The target is a protein of the glyoxalase/bleomycin resistance protein/dioxygenase family from Alphaproteobacteria. Its site spans one face of a helix, the loop that follows and neighbouring strands, where a 94-residue helical minibinder is modelled. All structures and outcomes described here are computational predictions, and none comes from an experiment.

Target sequence: MAGGAGVCEPGYFTISVETLDKAMDFYGALFGWEFESEEDAIYAHVANTEFPFGLVEDGAQDAGNIYFRVEDIDFMVDRVYDLGGSAGEVQESDSGLSAVCLDDQGTRFSLWQPAEGY

Starting binder sequence: HYSERNYTEEDRREIAILHRYFMQRFLRQLLRGIIQIYVLGVSVRSVREEFQELFQEINQEISQIENPNVKRYMRQLLFDMQEFANEFLREAAQ

Modelled complex:
């Protein structure tokens, strides 16, 4: 691989959730994700994004510090509450606006509205 | 604890009443959860479901608040309660 000189790219991640079906409903409604999974699976791959990732049912409930890009963070915070989640205070930085959120089963994730130029 | 920017005196009074009301419900649920896990051996998952039911009820009540300053404050309080419950349940599962 031509870039083997010391930079490894992120390649895949998973979001740990307590109940997979509930998470698929929440994030499907919130972000428009479409899922590939087998019946009774403990894993679902998100099929309609460019960067590969999935949801895993393992009880840890940790999306970590993953920031999902949104066009309008205030609108999306309202959507989070409408779907049974919650959001902390919207924070401003040079890179834009962000908020830490919880889904309807307590899984932490973040929203990011990029500043111009990102 | 809450932002005082642009709060009227009337906002502060409504906030104080609702803060106490929601916090008392949360603290009772937390005490119940402690007893259920550490005294009665109820599963952490079952206690988490009880918290989620409470938070859905509170969220629905908050959605009916017409004063946007009060609604915003109560939404922040709800987020804080959920974060605390998550920490409690995470530690209880270890």

At the start, the binder's third helix makes most of the contacts. Its Arg75 meets target Asp78 and Tyr81, Phe79 lies over the target's Ser86 to Gly88 loop and Val100 to Leu102 strand, Gln82 reaches target Ser86, and Glu83 pairs with target Arg108. The second helix adds mainly hydrogen bonds to the target backbone. Every mutation is in the binder, and each variant is built on and compared with the baseline, the best design up to that point.

## Variant 1: Gly33Ala

For binding to the target, Gly33Ala is predicted to be beneficial. Position 33 lies in the first helix and makes no lasting contact with the target as either residue. Alanine favours helices more than glycine does, so the gain may come from a steadier binder fold. The mutation joins the baseline.

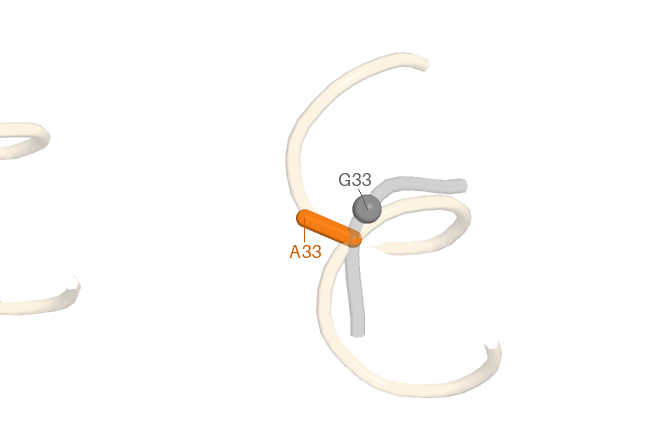
Gly33Ala, with the old side chain in gray and the new in orange; target residues, blue in the close-ups, are too distant to be drawn here. Only one of the repeated predictions is pictured each time, with dashes for its possible hydrogen bonds; the description keeps to bonds found in a majority of the models.

## Variant 2: Phe79Arg

The Phe79Arg form of the binder is predicted to grip the target far less tightly. Phe79 rests against target Ser86, Ala87, Gly88 and Leu102, whereas the arginine variant yields no reliable model of the complex. A flexible, charged chain is probably a poor substitute for a flat ring on this uncharged patch. Phe79 stays.

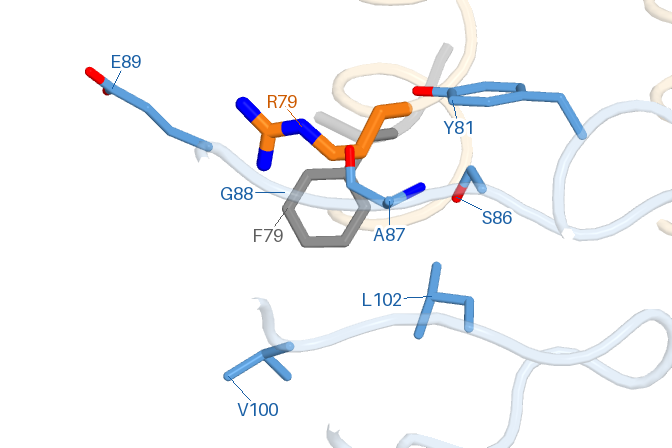
Phe79Arg beside target Ser86, Ala87, Gly88, Val100 and Leu102.

## Variant 3: Glu83Ile

Glu83Ile has essentially no effect on predicted binding. The salt bridge to target Arg108 gives way to packing against target Leu102, and binder Gln76 gains a hydrogen bond to the backbone of target Glu89. The new contacts plausibly offset the lost charge pair. The baseline keeps Glu83.

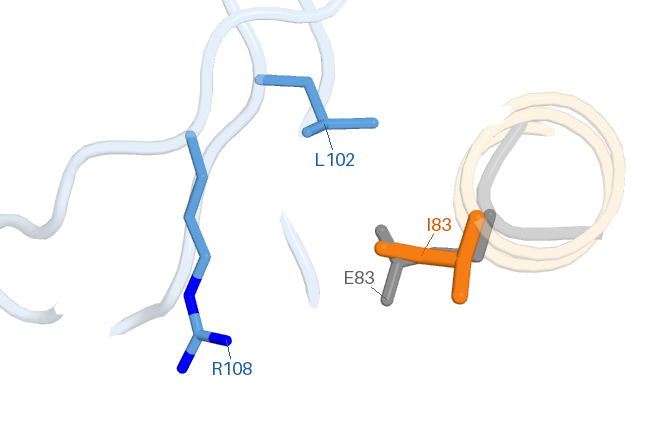
Glu83Ile with target Leu102 and Arg108.

## Variant 4: Gln52Asn

For Gln52Asn, the predicted binding outlook is neutral. In the baseline, this second-helix glutamine hydrogen-bonds to the backbone of target Asp104 and leans on target Gln105. The shorter asparagine keeps only the Gln105 contact, while binder Gln76 again picks up the Glu89 backbone. The Asp104 bond thus seems dispensable or easily compensated. The mutation is not adopted.

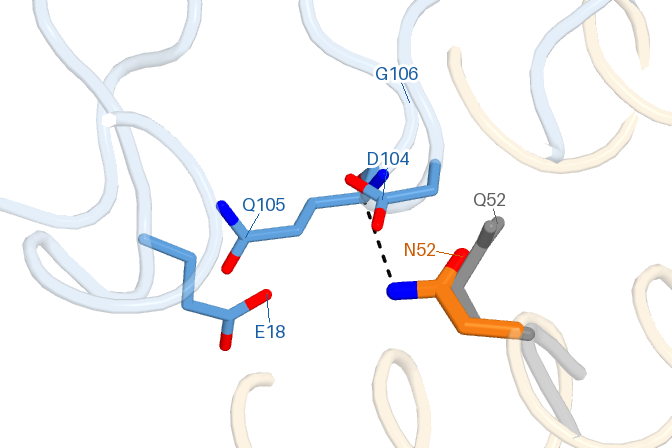
Gln52Asn near target Glu18, Asp104, Gln105 and Gly106.

## Variant 5: Arg75Trp

In the predictions, Arg75Trp appears to impair binding to the target severely. Arg75 forms a salt bridge with target Asp78, lies against target Tyr81 and hydrogen-bonds to it through the backbone. With tryptophan, the binder cannot be placed with confidence. The indole has no charge to offer Asp78, and its bulk may add to the problem. Arg75 is retained.

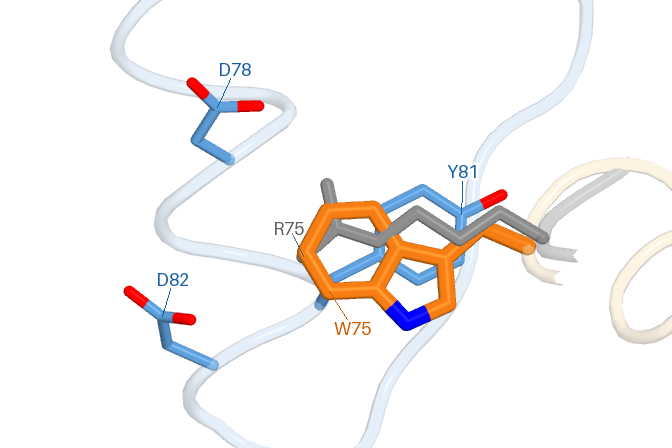
Arg75Trp facing target Asp78, Tyr81 and Asp82.

## Variant 6: Gln60Glu

Following Gln60Glu, the computed affinity of the binder for the target increases over the baseline. Neither residue at this second-helix position is in steady contact with the target. Binder Gln76 gains its hydrogen bond to the Glu89 backbone, but that bond also appears in neutral variants, so the contacts do not explain the improvement. Glu60 is carried forward.

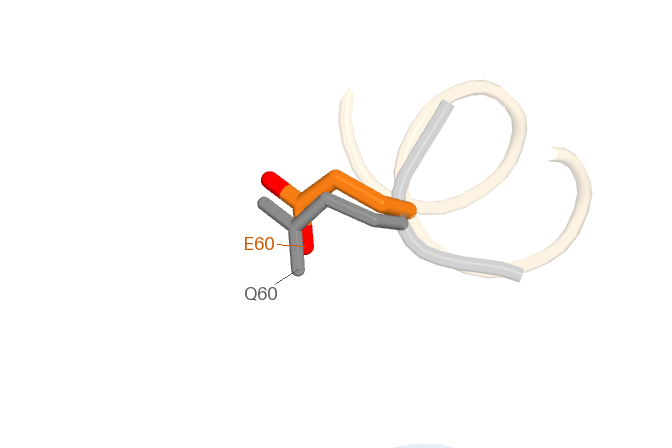
Gln60Glu, with no target residue near enough to be drawn.

## Variant 7: Ser63Ala and Phe79His

For binding to the target, Ser63Ala with Phe79His is predicted to be strongly detrimental. Position 63, in the second helix, stays clear of the target. His79 keeps much of the phenylalanine's packing and adds hydrogen bonds to target Ser86 and the Gly88 backbone, but loses target Val100; binder Glu83 settles against Leu102. A smaller, polar ring may suit this patch poorly, although the two mutations are not separated. Neither is kept.

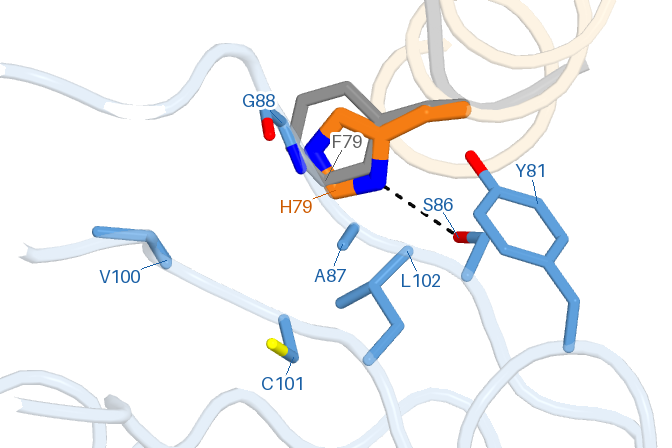
Phe79His over target Ser86, Ala87, Gly88, Val100 and Leu102.

## Variant 8: Gln82Val

The Gln82Val form of the binder is expected to hold the target much less tightly. Valine still packs against target Leu102 but cannot make the glutamine's hydrogen bond to target Ser86, and a new contact between binder Leu78 and target Tyr81 does not make up the difference. A short, branched side chain probably lacks the reach needed here and is also less favourable in a helix. The baseline is unchanged.

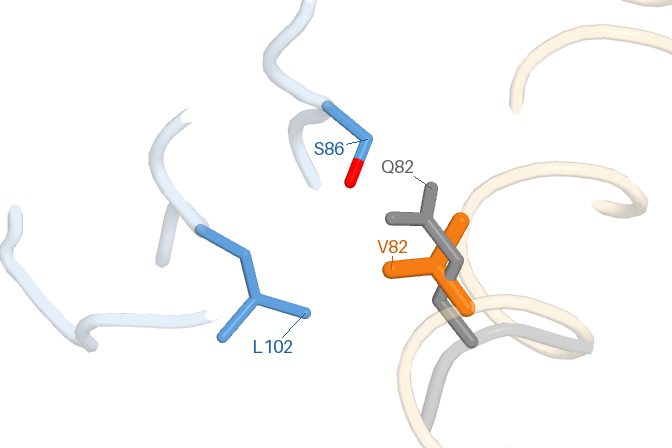
Gln82Val with target Ser86 and Leu102.

## Variant 9: Glu83Gln

Glu83Gln weakens predicted binding. Glutamine has nearly the shape of glutamate but no charge, so the salt bridge to target Arg108 disappears, and the side chain only grazes target Leu102. Unlike isoleucine, it seems to supply too little packing in exchange. Glu83 remains.

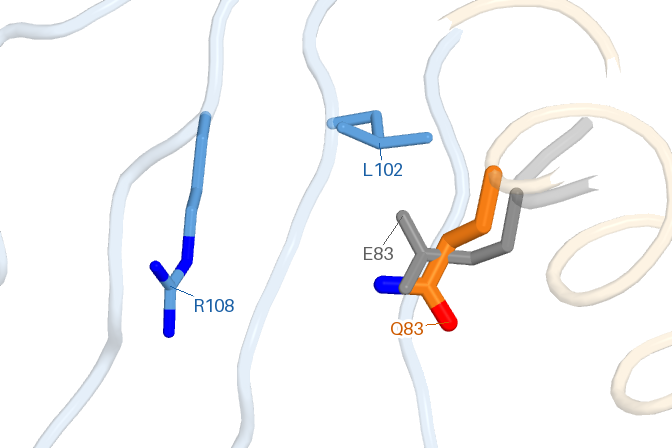
Glu83Gln next to target Leu102 and Arg108.

## Variant 10: Arg75Met

For Arg75Met, the predicted binding outlook is strongly negative. Methionine preserves both the packing against target Tyr81 and the backbone hydrogen bond to it, but loses the salt bridge to target Asp78. Together with the tryptophan result, this points to the positive charge as a key contribution of Arg75. The mutation is discarded.

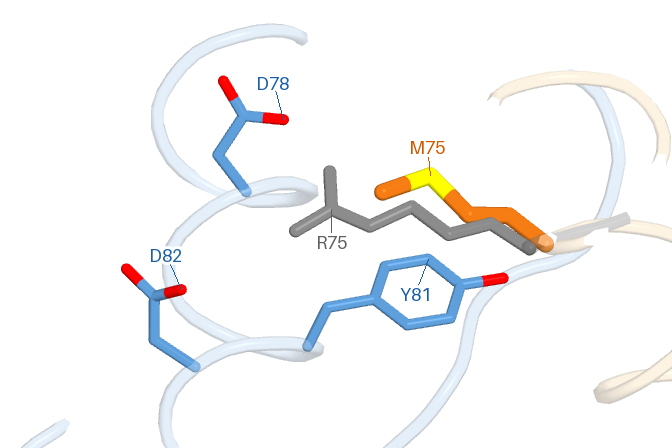
Arg75Met opposite target Asp78, Tyr81 and Asp82.

## Variant 11: Gln56Glu and Phe79Leu

Gln56Glu with Phe79Leu appears, in the models, to impair binding to the target greatly. In the baseline, second-helix Gln56 only brushes target Lys22 and Asp104, while Phe79 covers its patch from Ser86 to Leu102. The variant has no dependable bound arrangement. Loss of the ring is a likely cause, but an added negative charge near Asp104 could also contribute. Both mutations are dropped.

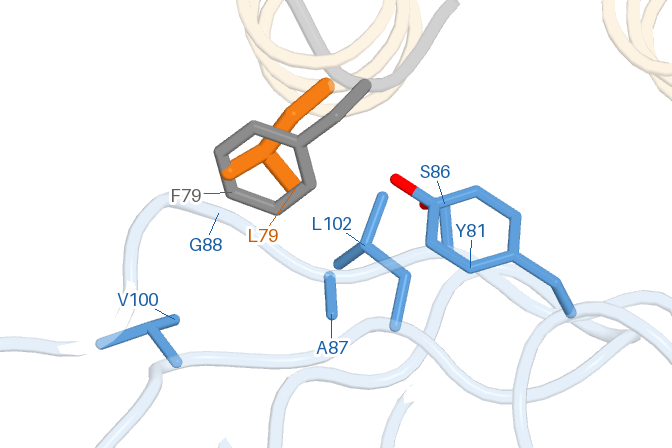
Phe79Leu beside target Ser86, Ala87, Gly88, Val100 and Leu102.

## Variant 12: Glu83Ala

After Glu83Ala, computed affinity decreases relative to the baseline. Alanine gives up the salt bridge to target Arg108 and scarcely reaches target Leu102, and binder Gln82 also loses its packing on Leu102. Binder Arg48 gains contacts with target Glu18 and Gln61, apparently too little to compensate. Glu83 is kept.

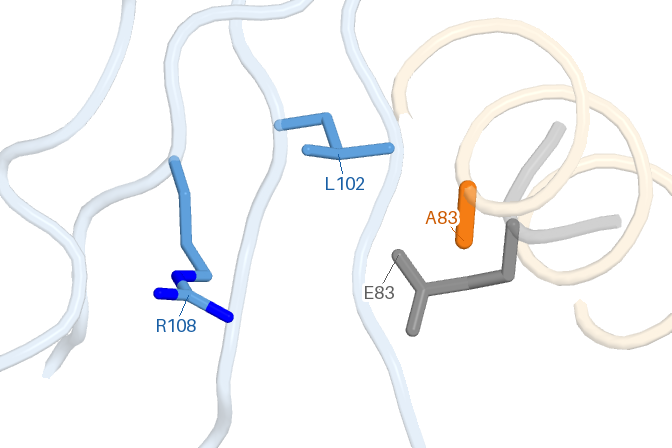
Glu83Ala with target Leu102 and Arg108.

## Variant 13: Glu83Tyr

For binding to the target, Glu83Tyr is predicted to be detrimental. The tyrosine only skims target Leu102 and Arg108 in place of the salt bridge. Binder Gln82 again comes off Leu102, while binder Arg48 pairs with target Glu18. Size alone evidently does not reproduce the fit of isoleucine. The baseline stands.

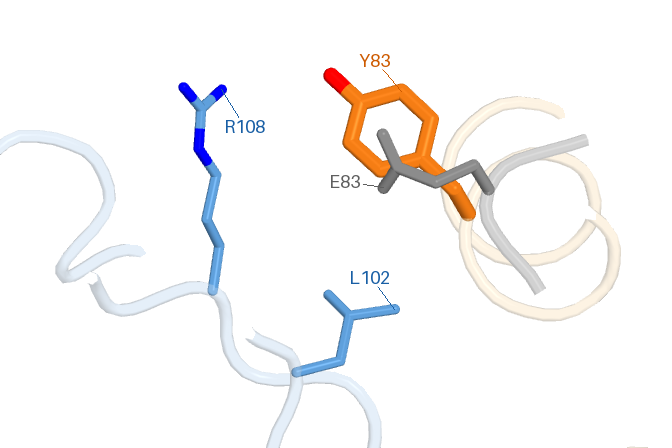
Glu83Tyr near target Leu102 and Arg108.

## Variant 14: Phe79Met

The Phe79Met form of the binder is predicted to grip the target far more loosely. In place of the packing on target Ser86, Ala87, Gly88, Val100 and Leu102, no well-defined complex emerges. Because methionine is hydrophobic and of similar size, this single mutation suggests that the patch needs the flat, rigid shape of the ring as well as its nonpolar character. Phe79 is retained.

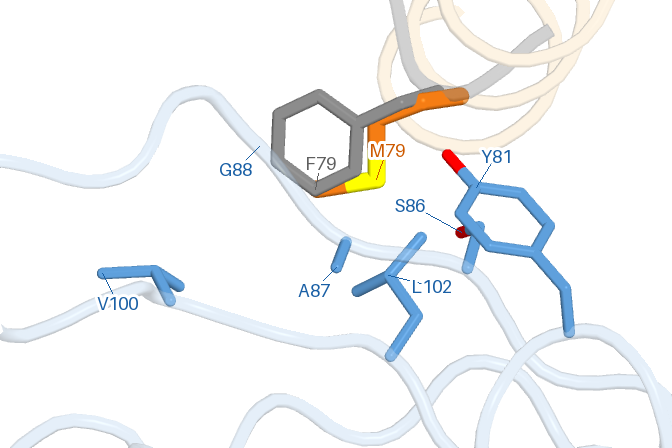
Phe79Met over target Ser86, Ala87, Gly88, Val100 and Leu102.

## Variant 15: Gln82Met and Glu83Lys

Gln82Met with Glu83Lys weakens modelled binding. Met82 trades the hydrogen bond to target Ser86 for packing along target Gly85 and Ser86, and keeps Leu102; binder Asn86 gains packing on target Gly106. Lys83 makes only slight contact with Leu102 and replaces the salt bridge with a like charge near target Arg108. Either mutation could be responsible, though the milder loss than with Val82 hints that length helps at position 82. Neither is adopted.

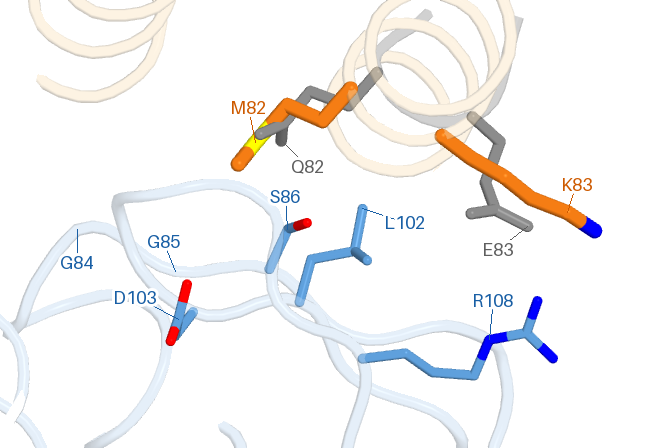
Gln82Met and Glu83Lys with target Gly85, Ser86, Leu102 and Arg108.

## Variant 16: Gln76Leu and Gln82Arg

For Gln76Leu with Gln82Arg, the predicted binding outlook is strongly positive. Leu76 exchanges a hydrogen bond to the backbone of target Glu89 for packing against Gly88 and Glu89. Arg82 keeps the glutamine's contacts with target Ser86 and Leu102 and adds hydrogen bonds to the backbone of target Gly84 and Asp103, a role that suits a long side chain rich in hydrogen-bond donors. Binder Arg5 also forms a salt bridge with Glu89. The gain cannot be divided between the mutations, and both enter the baseline.

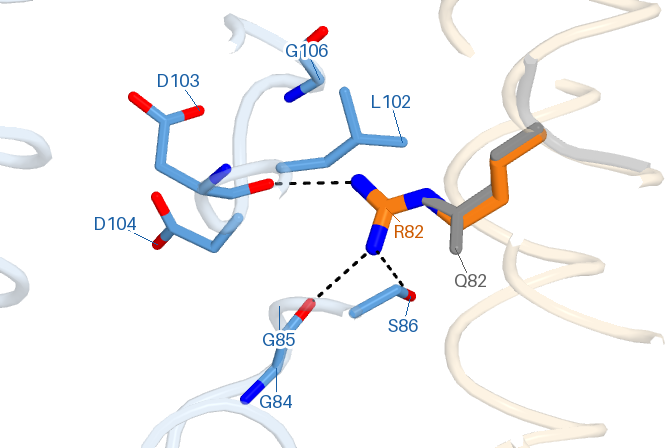
Gln82Arg among target Gly84, Ser86, Leu102 and Asp103.

## Variant 17: Asn59Tyr

Asn59Tyr appears to impair predicted binding to the target substantially. At this second-helix position, tyrosine keeps the hydrogen bond to the backbone of target Tyr81 and adds packing against that residue, while binder Arg82 gains packing on target Ser86. However, binder Arg5 loses target Glu89, and binder Gln56 loses a hydrogen bond to the backbone of target Gly84. The larger ring may shift the binder enough to disturb contacts elsewhere. Asn59 stays.

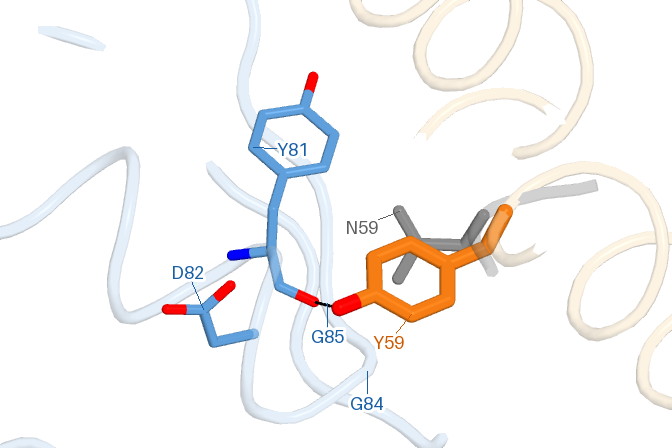
Asn59Tyr beside target Tyr81, Asp82, Gly84 and Gly85.

## Variant 18: Leu76Ala

Following Leu76Ala, computed affinity falls far below that of the baseline. Alanine no longer packs on target Gly88 and Glu89 and makes only a glancing contact with target Tyr81. The salt bridge from binder Arg5 to Glu89 and the contact of binder Phe79 with target Cys101 also go. Leucine therefore seems to support this part of the interface, although the comparison does not measure its advantage over glutamine. Leu76 remains.

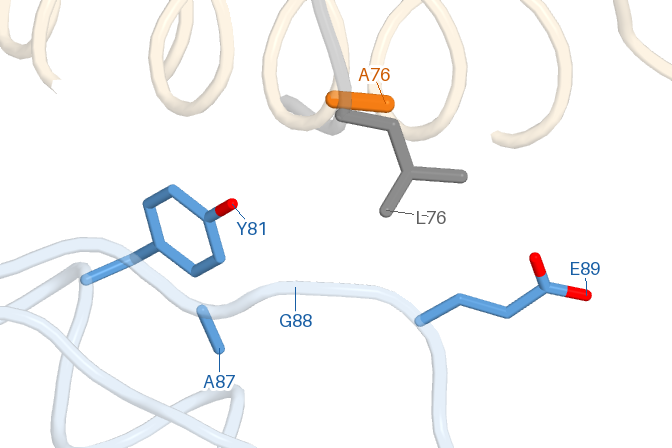
Leu76Ala with target Tyr81, Ala87, Gly88 and Glu89.

## Variant 19: Leu78Phe and Arg82Glu

For binding to the target, Leu78Phe with Arg82Glu is predicted to be highly detrimental. Phe78 packs against target Tyr81 and Ser86, where leucine only brushes Ser86. Glu82 keeps the Ser86 hydrogen bond and Leu102 packing but loses the backbone bonds to target Gly84 and Asp103. Binder Arg5 and Gln56 also lose their links to Glu89 and Gly84. A carboxylate cannot donate hydrogen bonds to backbone carbonyls, which may explain the loss, but crowding by Phe78 is not excluded. Neither mutation is kept.

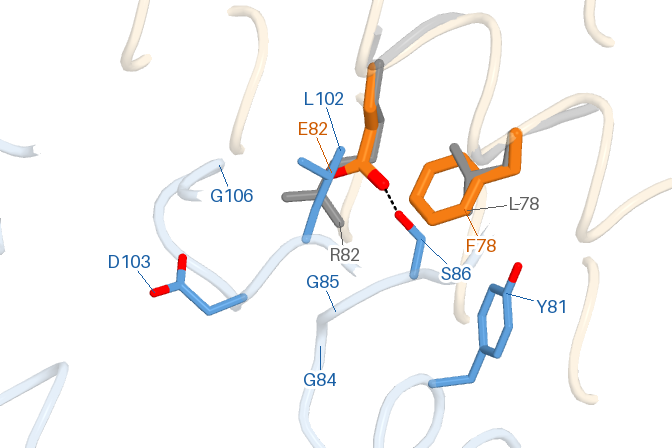
Leu78Phe and Arg82Glu with target Tyr81, Gly84, Ser86, Leu102 and Asp103.

## Final design and preferences of the site

The best design overall is variant 16, which carries Gly33Ala, Gln60Glu, Gln76Leu and Gln82Arg. It is predicted to bind far better than the starting design, and its interface is modelled with confidence.

Final binder sequence: HYSERNYTEEDRREIAILHRYFMQRFLRQLLRAIIQIYVLGVSVRSVREEFQELFQEINEEISQIENPNVKRYMRLLLFDMREFANEFLREAAQ

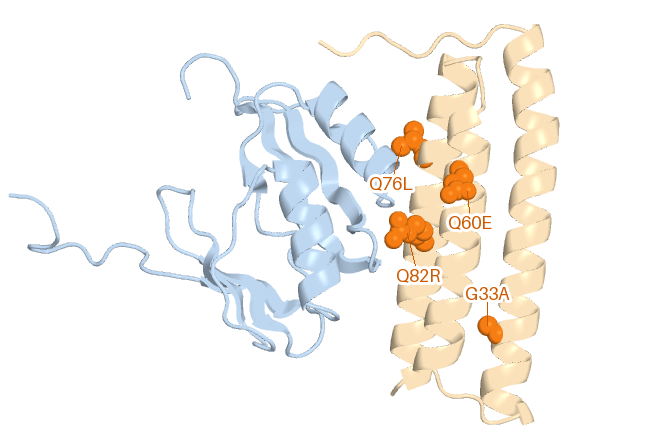
The final complex, with the target in pale blue, the binder in pale orange and the side chains that differ from the start as orange spheres.

The predictions favor an interface carried by the binder's third helix. Position 75 calls for a positive charge, here arginine, to pair with target Asp78 while lying against Tyr81. Position 79 calls for phenylalanine across target Ser86 to Gly88 and Val100 to Leu102. The favored combination on either side is leucine at 76, covering target Gly88 and Glu89, and arginine at 82, bonding to target Gly84, Ser86 and Asp103. Position 83 accepts either glutamate for target Arg108 or isoleucine for Leu102.

Around this core, binder Gln56, Asn59 and Asn86 hydrogen-bond to the target backbone. Near the binder's N-terminus, Arg5 pairs with target Glu89, and Tyr2, which no variant tests, contacts target Asp74, Val90 and Leu97. Ala33 and Glu60 are favored without any steady contact with the target.

The predictions argue against removing the charge at 75, replacing the ring at 79, trimming 76 to alanine or 82 to valine, enlarging 59 to tyrosine, and giving up the salt bridge at 83 without real packing in return. Added local contacts do not by themselves improve predicted binding, particularly when established contacts are lost elsewhere.